# A minibinder against a HicB family antitoxin

An aspartate sits midway along an acidic helix of the target, a type II toxin-antitoxin system HicB family antitoxin from a Spirochaetota bacterium. The 84-residue starting minibinder surrounds it with phenylalanine and arginine side chains from helix 4, while its N-terminal loop and helix 1 meet the target's strands and loops. Structures and binding outcomes here are all computed, with no measurements behind them.

Target: MKTFSTKDILEYKGFKGTIEWSDEDHCFFGRVLNVKGSVSCEGSTLEELEKDFREAVDDYISCREELEIESKTI

Starting binder: QHALPSFSARGFVRRLRARDPAVSRMIDEILRRARNNIEELLERLAALRRYMRENFPDLSPDEIDMVLFYLRRAWRRRVRAAQQ

In silico complex, binder last:
């Protein structure tokens, strides 16, 4: 079982993410830092949160590229 | 179960669907059209963004962005599953 310390920050491909707990939804969630917009991730366990964080970063990169193409045509 | 100081995107989307059947239908169309191309996805996301801006003045641009990004991720998972 992992125990998080004061330095627990998600990190993947140069992006960092927070680790928080939601009483309302009974899950961990996090926010990707230093990005445009609001990018979040969640998981029922910390392991699931970390996996979802990596997926969210990958999807953000893909989405940003697609939005940049569309923006140029406008 | 009272204040919304902390929320997950999944929970937030669930609550939005409960507030407005039109939002729920638009989300269903996005997610159930797994074989649609990326251009059609973007058009449907833009339509949902416009609807939320017009009908949910209480939502911030960041909250709207969070919903749309969540739905794009959900759509991509369905496309990947259909290809397997």
């Amino acid at each position: 079982m992992k125990t998080f310390s004061t330095k627990d920050i998600l990190e993947y491909k140069g992006f960092k993410g927070t680790i928080e707990w939601s009483d309302e939804d009974h899950c961990f969630f996090g926010r990707v830092l230093n990005v445009k917009g609001s990018v979040s991730c969640e998981g029922s366990t910390l392991e699931e949160l970390e996996k979802d964080f990596r997926e969210a970063v990958d999807d953000y990169i893909s989405c940003r590229e697609e939005l940049e193409i569309e923006s140029k045509t406008i | 179960q009272h204040a919304l100081p902390s929320f997950s995107a999944r929970g937030f989307v669930r609550r939005l669907r409960a507030r407005d059947p039109a939002v729920s239908r638009m989300i269903d169309e996005i997610l159930r059209r797994a074989r649609n191309n990326i251009e059609e996805l973007l058009e449907r996301l833009a339509a949902l963004r416009r609807y939320m801006r017009e009908n949910f003045p209480d939502l911030s641009p960041d909250e709207i962005d969070m919903v749309l990004f969540y739905l794009r991720r959900a759509w991509r998972r369905r496309v990947r599953a259909a290809q397997q």

Each mutant is compared with the baseline, the best design so far. Edited residues belong to the binder, and the partners they touch to the target.

## The N-terminal loop and helix 4

The first mutant is L4V+A9L+R14Y+D65T. L4, R14 and D65 graze target E24, D25 and S38, respectively, and A9 makes a backbone hydrogen bond with E42. Once these edits are introduced, predicted binding weakens. No reliable pose emerges, leaving the cause open.

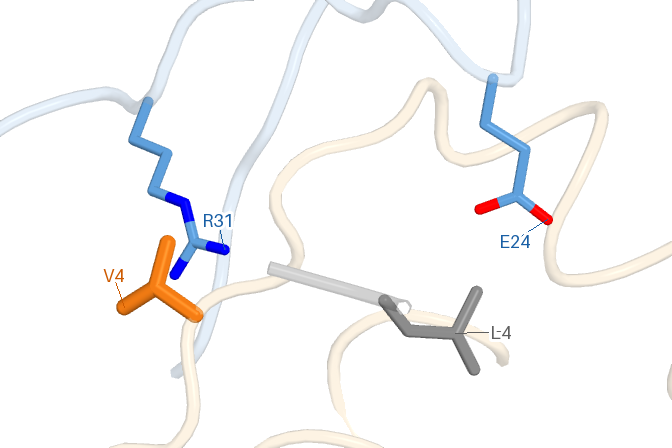
L4V overlaid on the earlier pose near target E24 and R31, with the old side chain gray, the new orange and target residues blue. In every panel, a dashed line is a polar contact in that particular model; the text counts only contacts that most of the models share.

Y70K+R73G changes a tyrosine brushing target E42 and an arginine salt-bridged to D52 and D59. The binding outlook is likely negative. The binder cannot be placed confidently, plausibly because glycine cannot pair with those carboxylates.

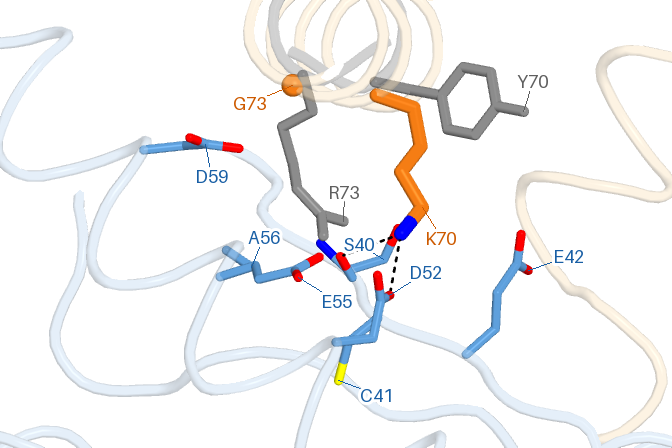
R73G and Y70K with target E42, D52 and D59.

In A9S+R76H, the alanine bonds through backbone to target E42, while the arginine pairs with D59 and hydrogen-bonds to S62. The prediction is essentially no change, so the baseline stays. S9 keeps the backbone bond and adds a hydrogen bond to S40, and H76 rests on C63, perhaps offsetting the lost salt bridge.

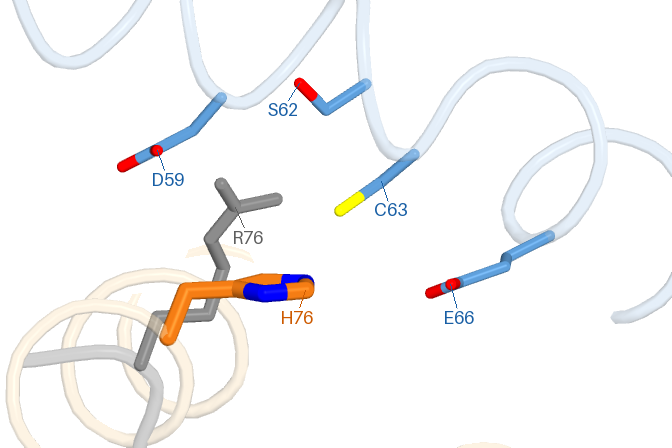
R76H with target D59, S62 and C63.

S8Y+R73N replaces the serine hydrogen-bonded to target D25 and the arginine bridging D52 and D59. Where these edits are made, predicted affinity falls sharply, with no dependable pose. Asparagine lacks arginine's reach and charge, though the bulky tyrosine could also be responsible.

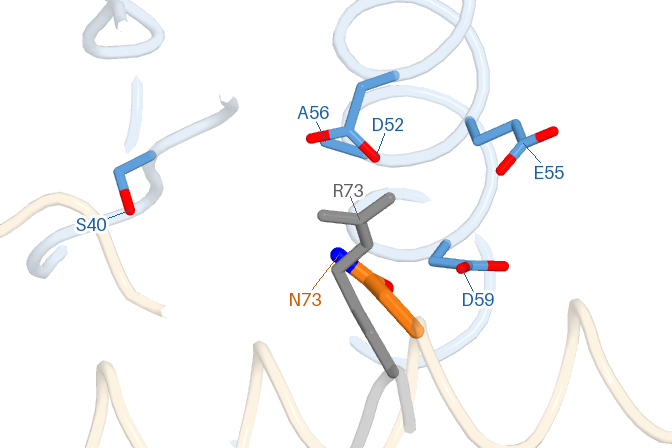
R73N with target D52, E55 and D59.

S6P+R72Y alters a serine lying against target F29 and an arginine that touches C63 and pairs with E66. When these edits enter the baseline, modelled binding is greatly improved, and both are carried forward. Y72 lies against D59 and C63 and hydrogen-bonds to the C63 backbone. P6 has no lasting contact, but binder F7 now meets target E24. Aromatic packing, a stiffer loop or both may explain the gain.

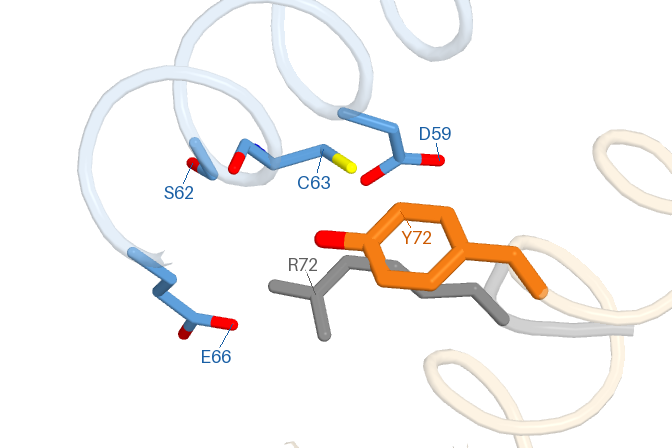
R72Y with target D59, C63 and E66.

## The aromatic contacts and helix 3

Next is F7Y+F69Y+R73M+R76G. F7 touches target E24, F69 nestles among V39, D59, Y60 and C63, and both arginines pair with D59. With these edits, the design becomes a much weaker predicted binder, without a settled pose. Losing positive charge opposite the acidic helix is a reasonable suspect.

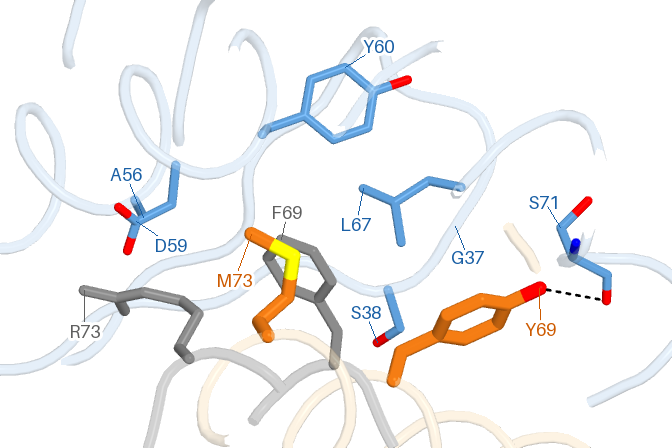
F69Y and R73M with target A56, D59 and Y60.

I38D+D62Y+F69Y+Y72H changes both rings on target C63, along with I38, which touches E66, and D62, backbone-bonded to S38. The computed outlook is negative. Y69 shifts to G37, S38, V39 and L67, H72 only skims the target, D38 disengages, and Y62 leans on S38. The added hydroxyl may suit the phenylalanine's niche poorly.

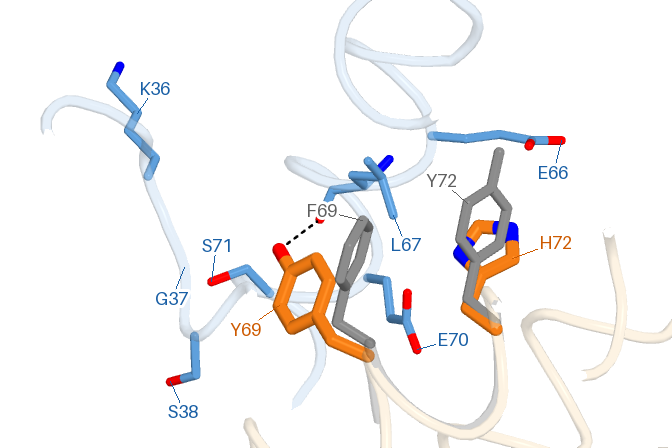
F69Y and Y72H with target G37, S38 and L67.

In F7T+A22V+E39L+L42R, F7 rests on target E24, A22 has no steady partner, E39 sits near the like-charged E70, and L42 touches L67. This is a predicted improvement and becomes the baseline. T7 hydrogen-bonds to D25 and, through backbone, to R31. L39 and R42 both meet E70, R42 retains L67, and V22 stays off the interface. Relieved repulsion and new loop bonds probably help, though no edit is isolated.

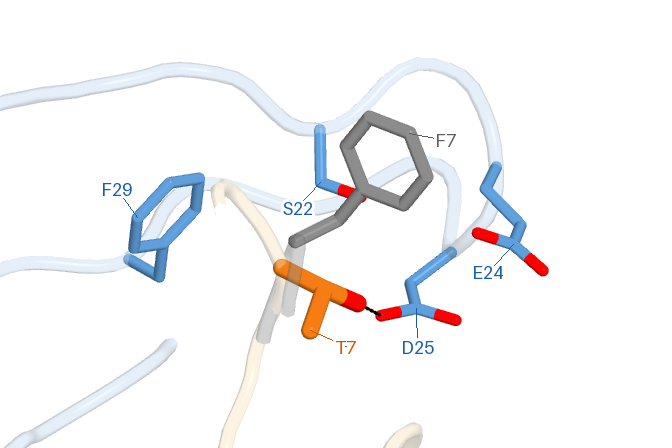
F7T with target E24, D25 and F29.

## Helix 4 and its flanks

R15K+M66I+L68I+Y72K replaces an arginine paired with target E24 and D25, light contacts near S38 and I74, and the tyrosine on D59 and C63, which now also bonds to E66. Here, expected affinity drops steeply. K15 keeps only E24, I66 remains peripheral, I68 loses touch, and K72 scarcely reaches C63. Binder F69 also leaves C63, suggesting that the aromatic patch has loosened.

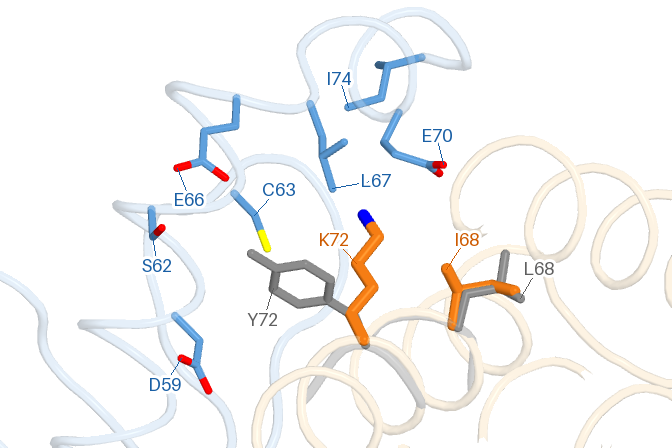
Y72K and L68I with target D59, C63, E66 and I74.

In R49K+D62T+L68M+F69H, R49 holds target I74, L68 brushes it, D62 bonds to S38, and F69 fills its niche. When these edits are introduced, predicted binding is greatly weakened. T62 keeps the backbone bond, but K49 and M68 lose I74, and H69 retains only V39. A smaller, polar ring probably fills this largely nonpolar site poorly.

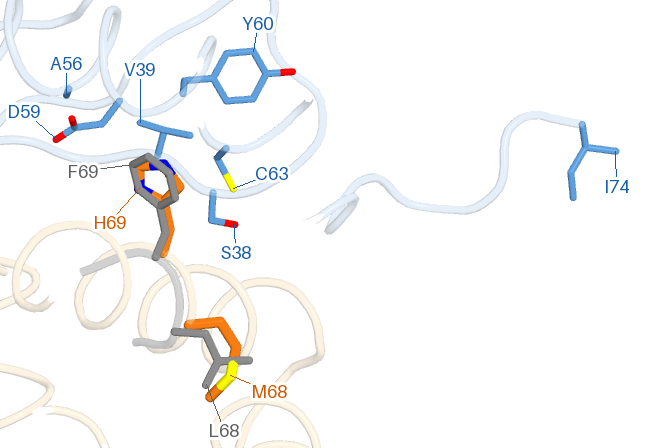
F69H and L68M with target V39, Y60, C63 and I74.

L39K+M66H+R76L+R77E changes the leucine on target E70, a methionine skimming R31, S38 and S40, and arginines paired with D59 and E55. Once edited, the design becomes a far weaker binder in the prediction. H66 gains a hydrogen bond to S40, but K39 disengages, L76 touches D59 without a salt bridge, and E77 faces E55. The charge mismatch likely outweighs the gain.

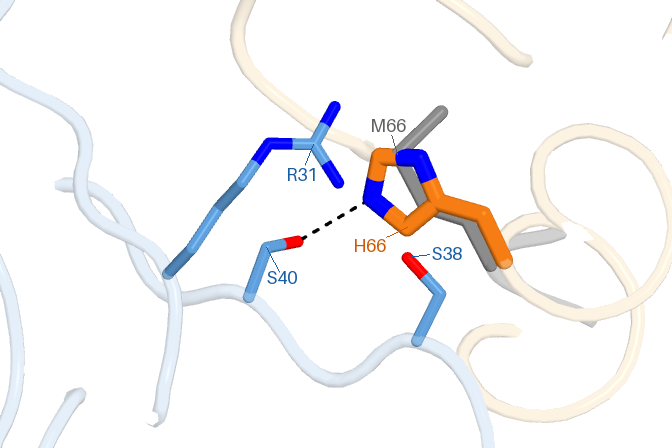
M66H with target R31, S38 and S40.

## The rim of the interface

I27M+A74E edits two residues without steady target partners. The binding outlook is likely neutral, and neither edit is kept. Although binder R77 gains a salt bridge to target D52, both new side chains stay clear of the target, presumably why little changes.

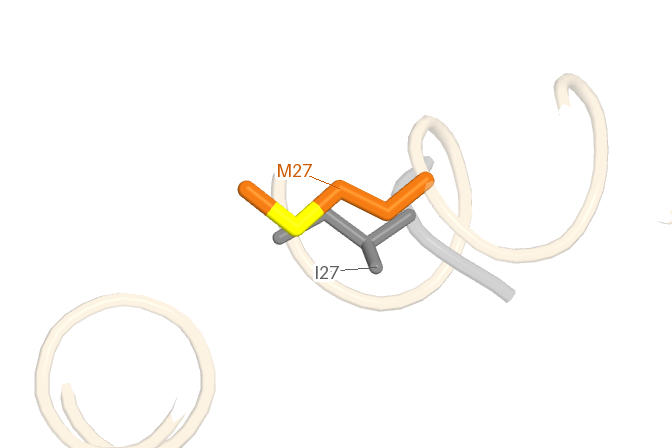
I27M, with no target residue close enough to draw.

L39E+M66V replaces the leucine against target E70 and the methionine grazing R31, S38 and S40. The computed result is a regression from the baseline. V66 remains marginal, E39 holds no contact, and binder R77 loses target E55. Restoring an acid near E70 is plausibly unfavorable.

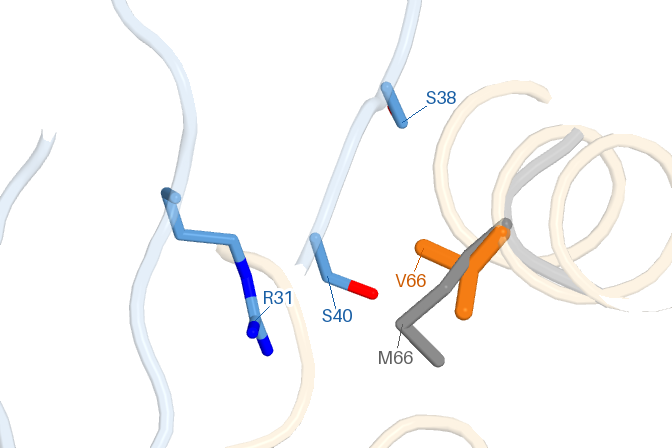
M66V with target R31, S38 and S40.

## The binder's helices and leading loop

In R10P+L68R+F69P+Y72I, R10 bonds through backbone to target E42, L68 brushes I74, and both rings cover D59 and C63. With these edits, modelled affinity plunges, and no trustworthy pose remains. The prolines probably disturb helices 1 and 4, compounding the loss of the rings.

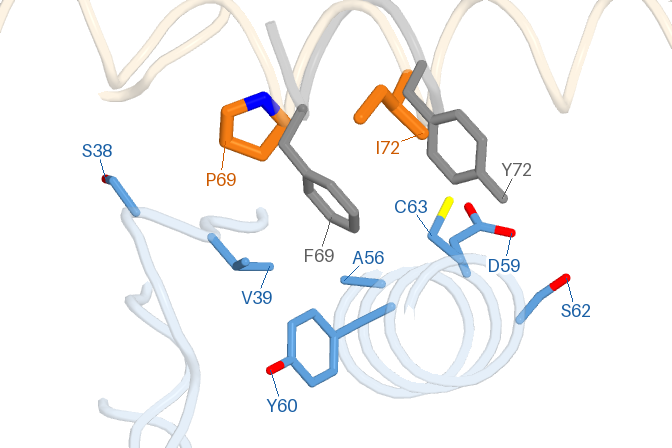
F69P and Y72I with target V39, D59, Y60 and C63.

G11N+R42P+D62E+R76N alters a glycine grazing target D25, the arginine on L67 and E70, the aspartate bonded to S38, and an arginine paired with D59. When these enter the baseline, predicted binding is weakened. N11 meets D25 and E62 keeps S38, but P42 loses E70 and N76 offers D59 only a hydrogen bond. Binder A9 and R14 also lose bonds, so the cost may be spread across several sites.

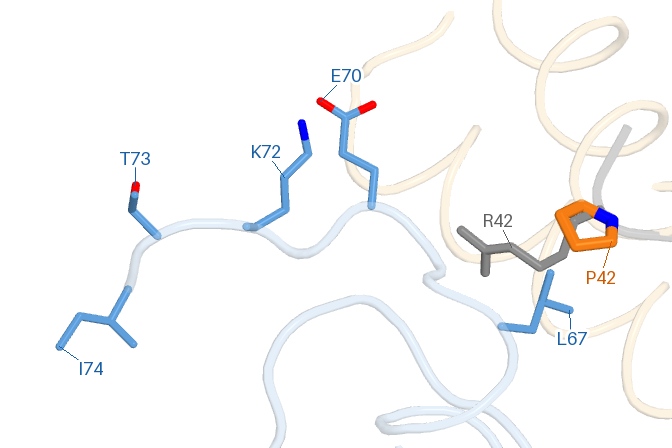
R42P with target L67, E70 and I74.

S8D+Y72D+R77M+R80Y replaces the serine bonded to target D25, the tyrosine on D59 and C63, and arginines paired with E55. Once these are introduced, expected binding is far weaker. The pose is uncertain, but adding acids and removing arginines likely repels this acidic surface.

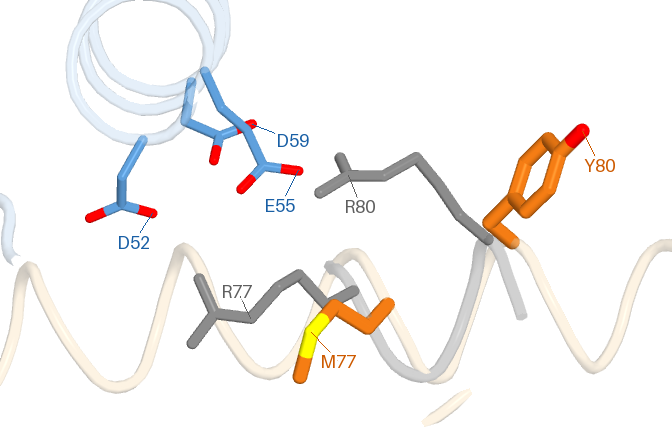
R77M and R80Y overlaid on the earlier pose, with target D52, E55 and D59.

In L4I+T7I+R42K+L68V, L4 rests on target R31 and S38, T7 bonds to D25 and R31, R42 covers L67 and E70, and L68 grazes I74. The predicted outlook is strongly negative. I4 and V68 disengage, I7 keeps only the R31 bond, and K42 trades E70 for the E66 backbone. Binder S8 and A9 lose backbone bonds too, suggesting that the loop comes unseated.

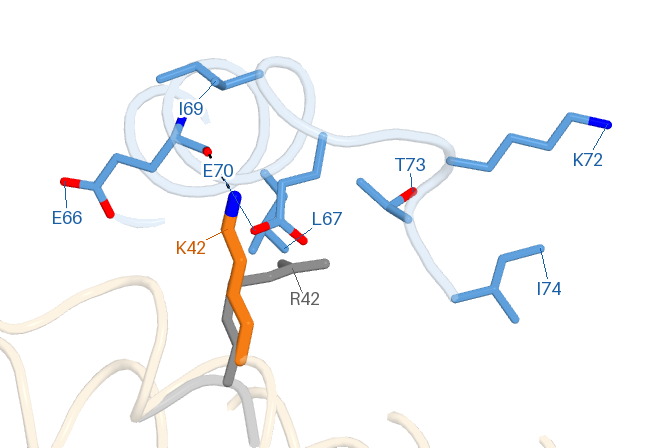
R42K with target E66, L67 and E70.

## The whole interface

The best design carries S6P+F7T+A22V+E39L+L42R+R72Y. It is predicted to bind far better than the start, with a confidently modelled interface.

Final binder: QHALPPTSARGFVRRLRARDPVVSRMIDEILRRARNNILELRERLAALRRYMRENFPDLSPDEIDMVLFYLYRAWRRRVRAAQQ

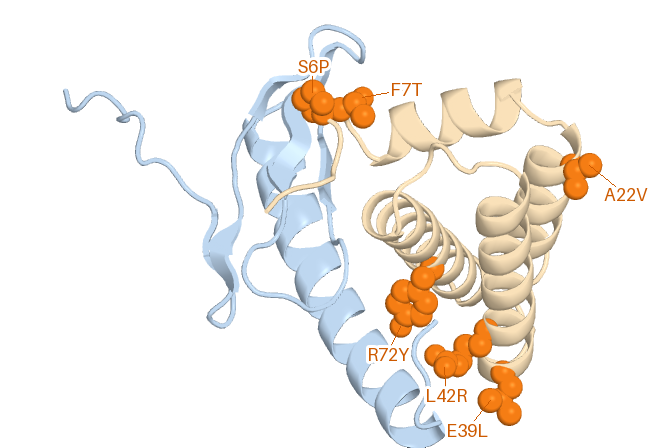
The final complex, target pale blue and binder pale orange, with side chains that differ from the start as orange spheres.

The predictions favor an aromatic center on binder helix 4: phenylalanine at 69 against target V39, Y60 and C63, and tyrosine at 72 across D59 and C63. Beside it, they favor arginines at binder 73, 76, 77 and 80 facing target D52, E55 and D59, although histidine at 76 is tolerated alongside A9S.

On the flanks, they favor small hydroxyl side chains at binder 7 and 8 for target D25, arginine at 15 for E24 and D25, and intact backbone bonds from 9 and 10 to E42. Leucine at binder 39 and arginine at 42 suit the patch around target E70.

They disfavor acids facing the target's carboxylates, prolines within the contacting helices, and replacement of either central ring. Because every mutant combines edits, these preferences for individual positions remain inferences.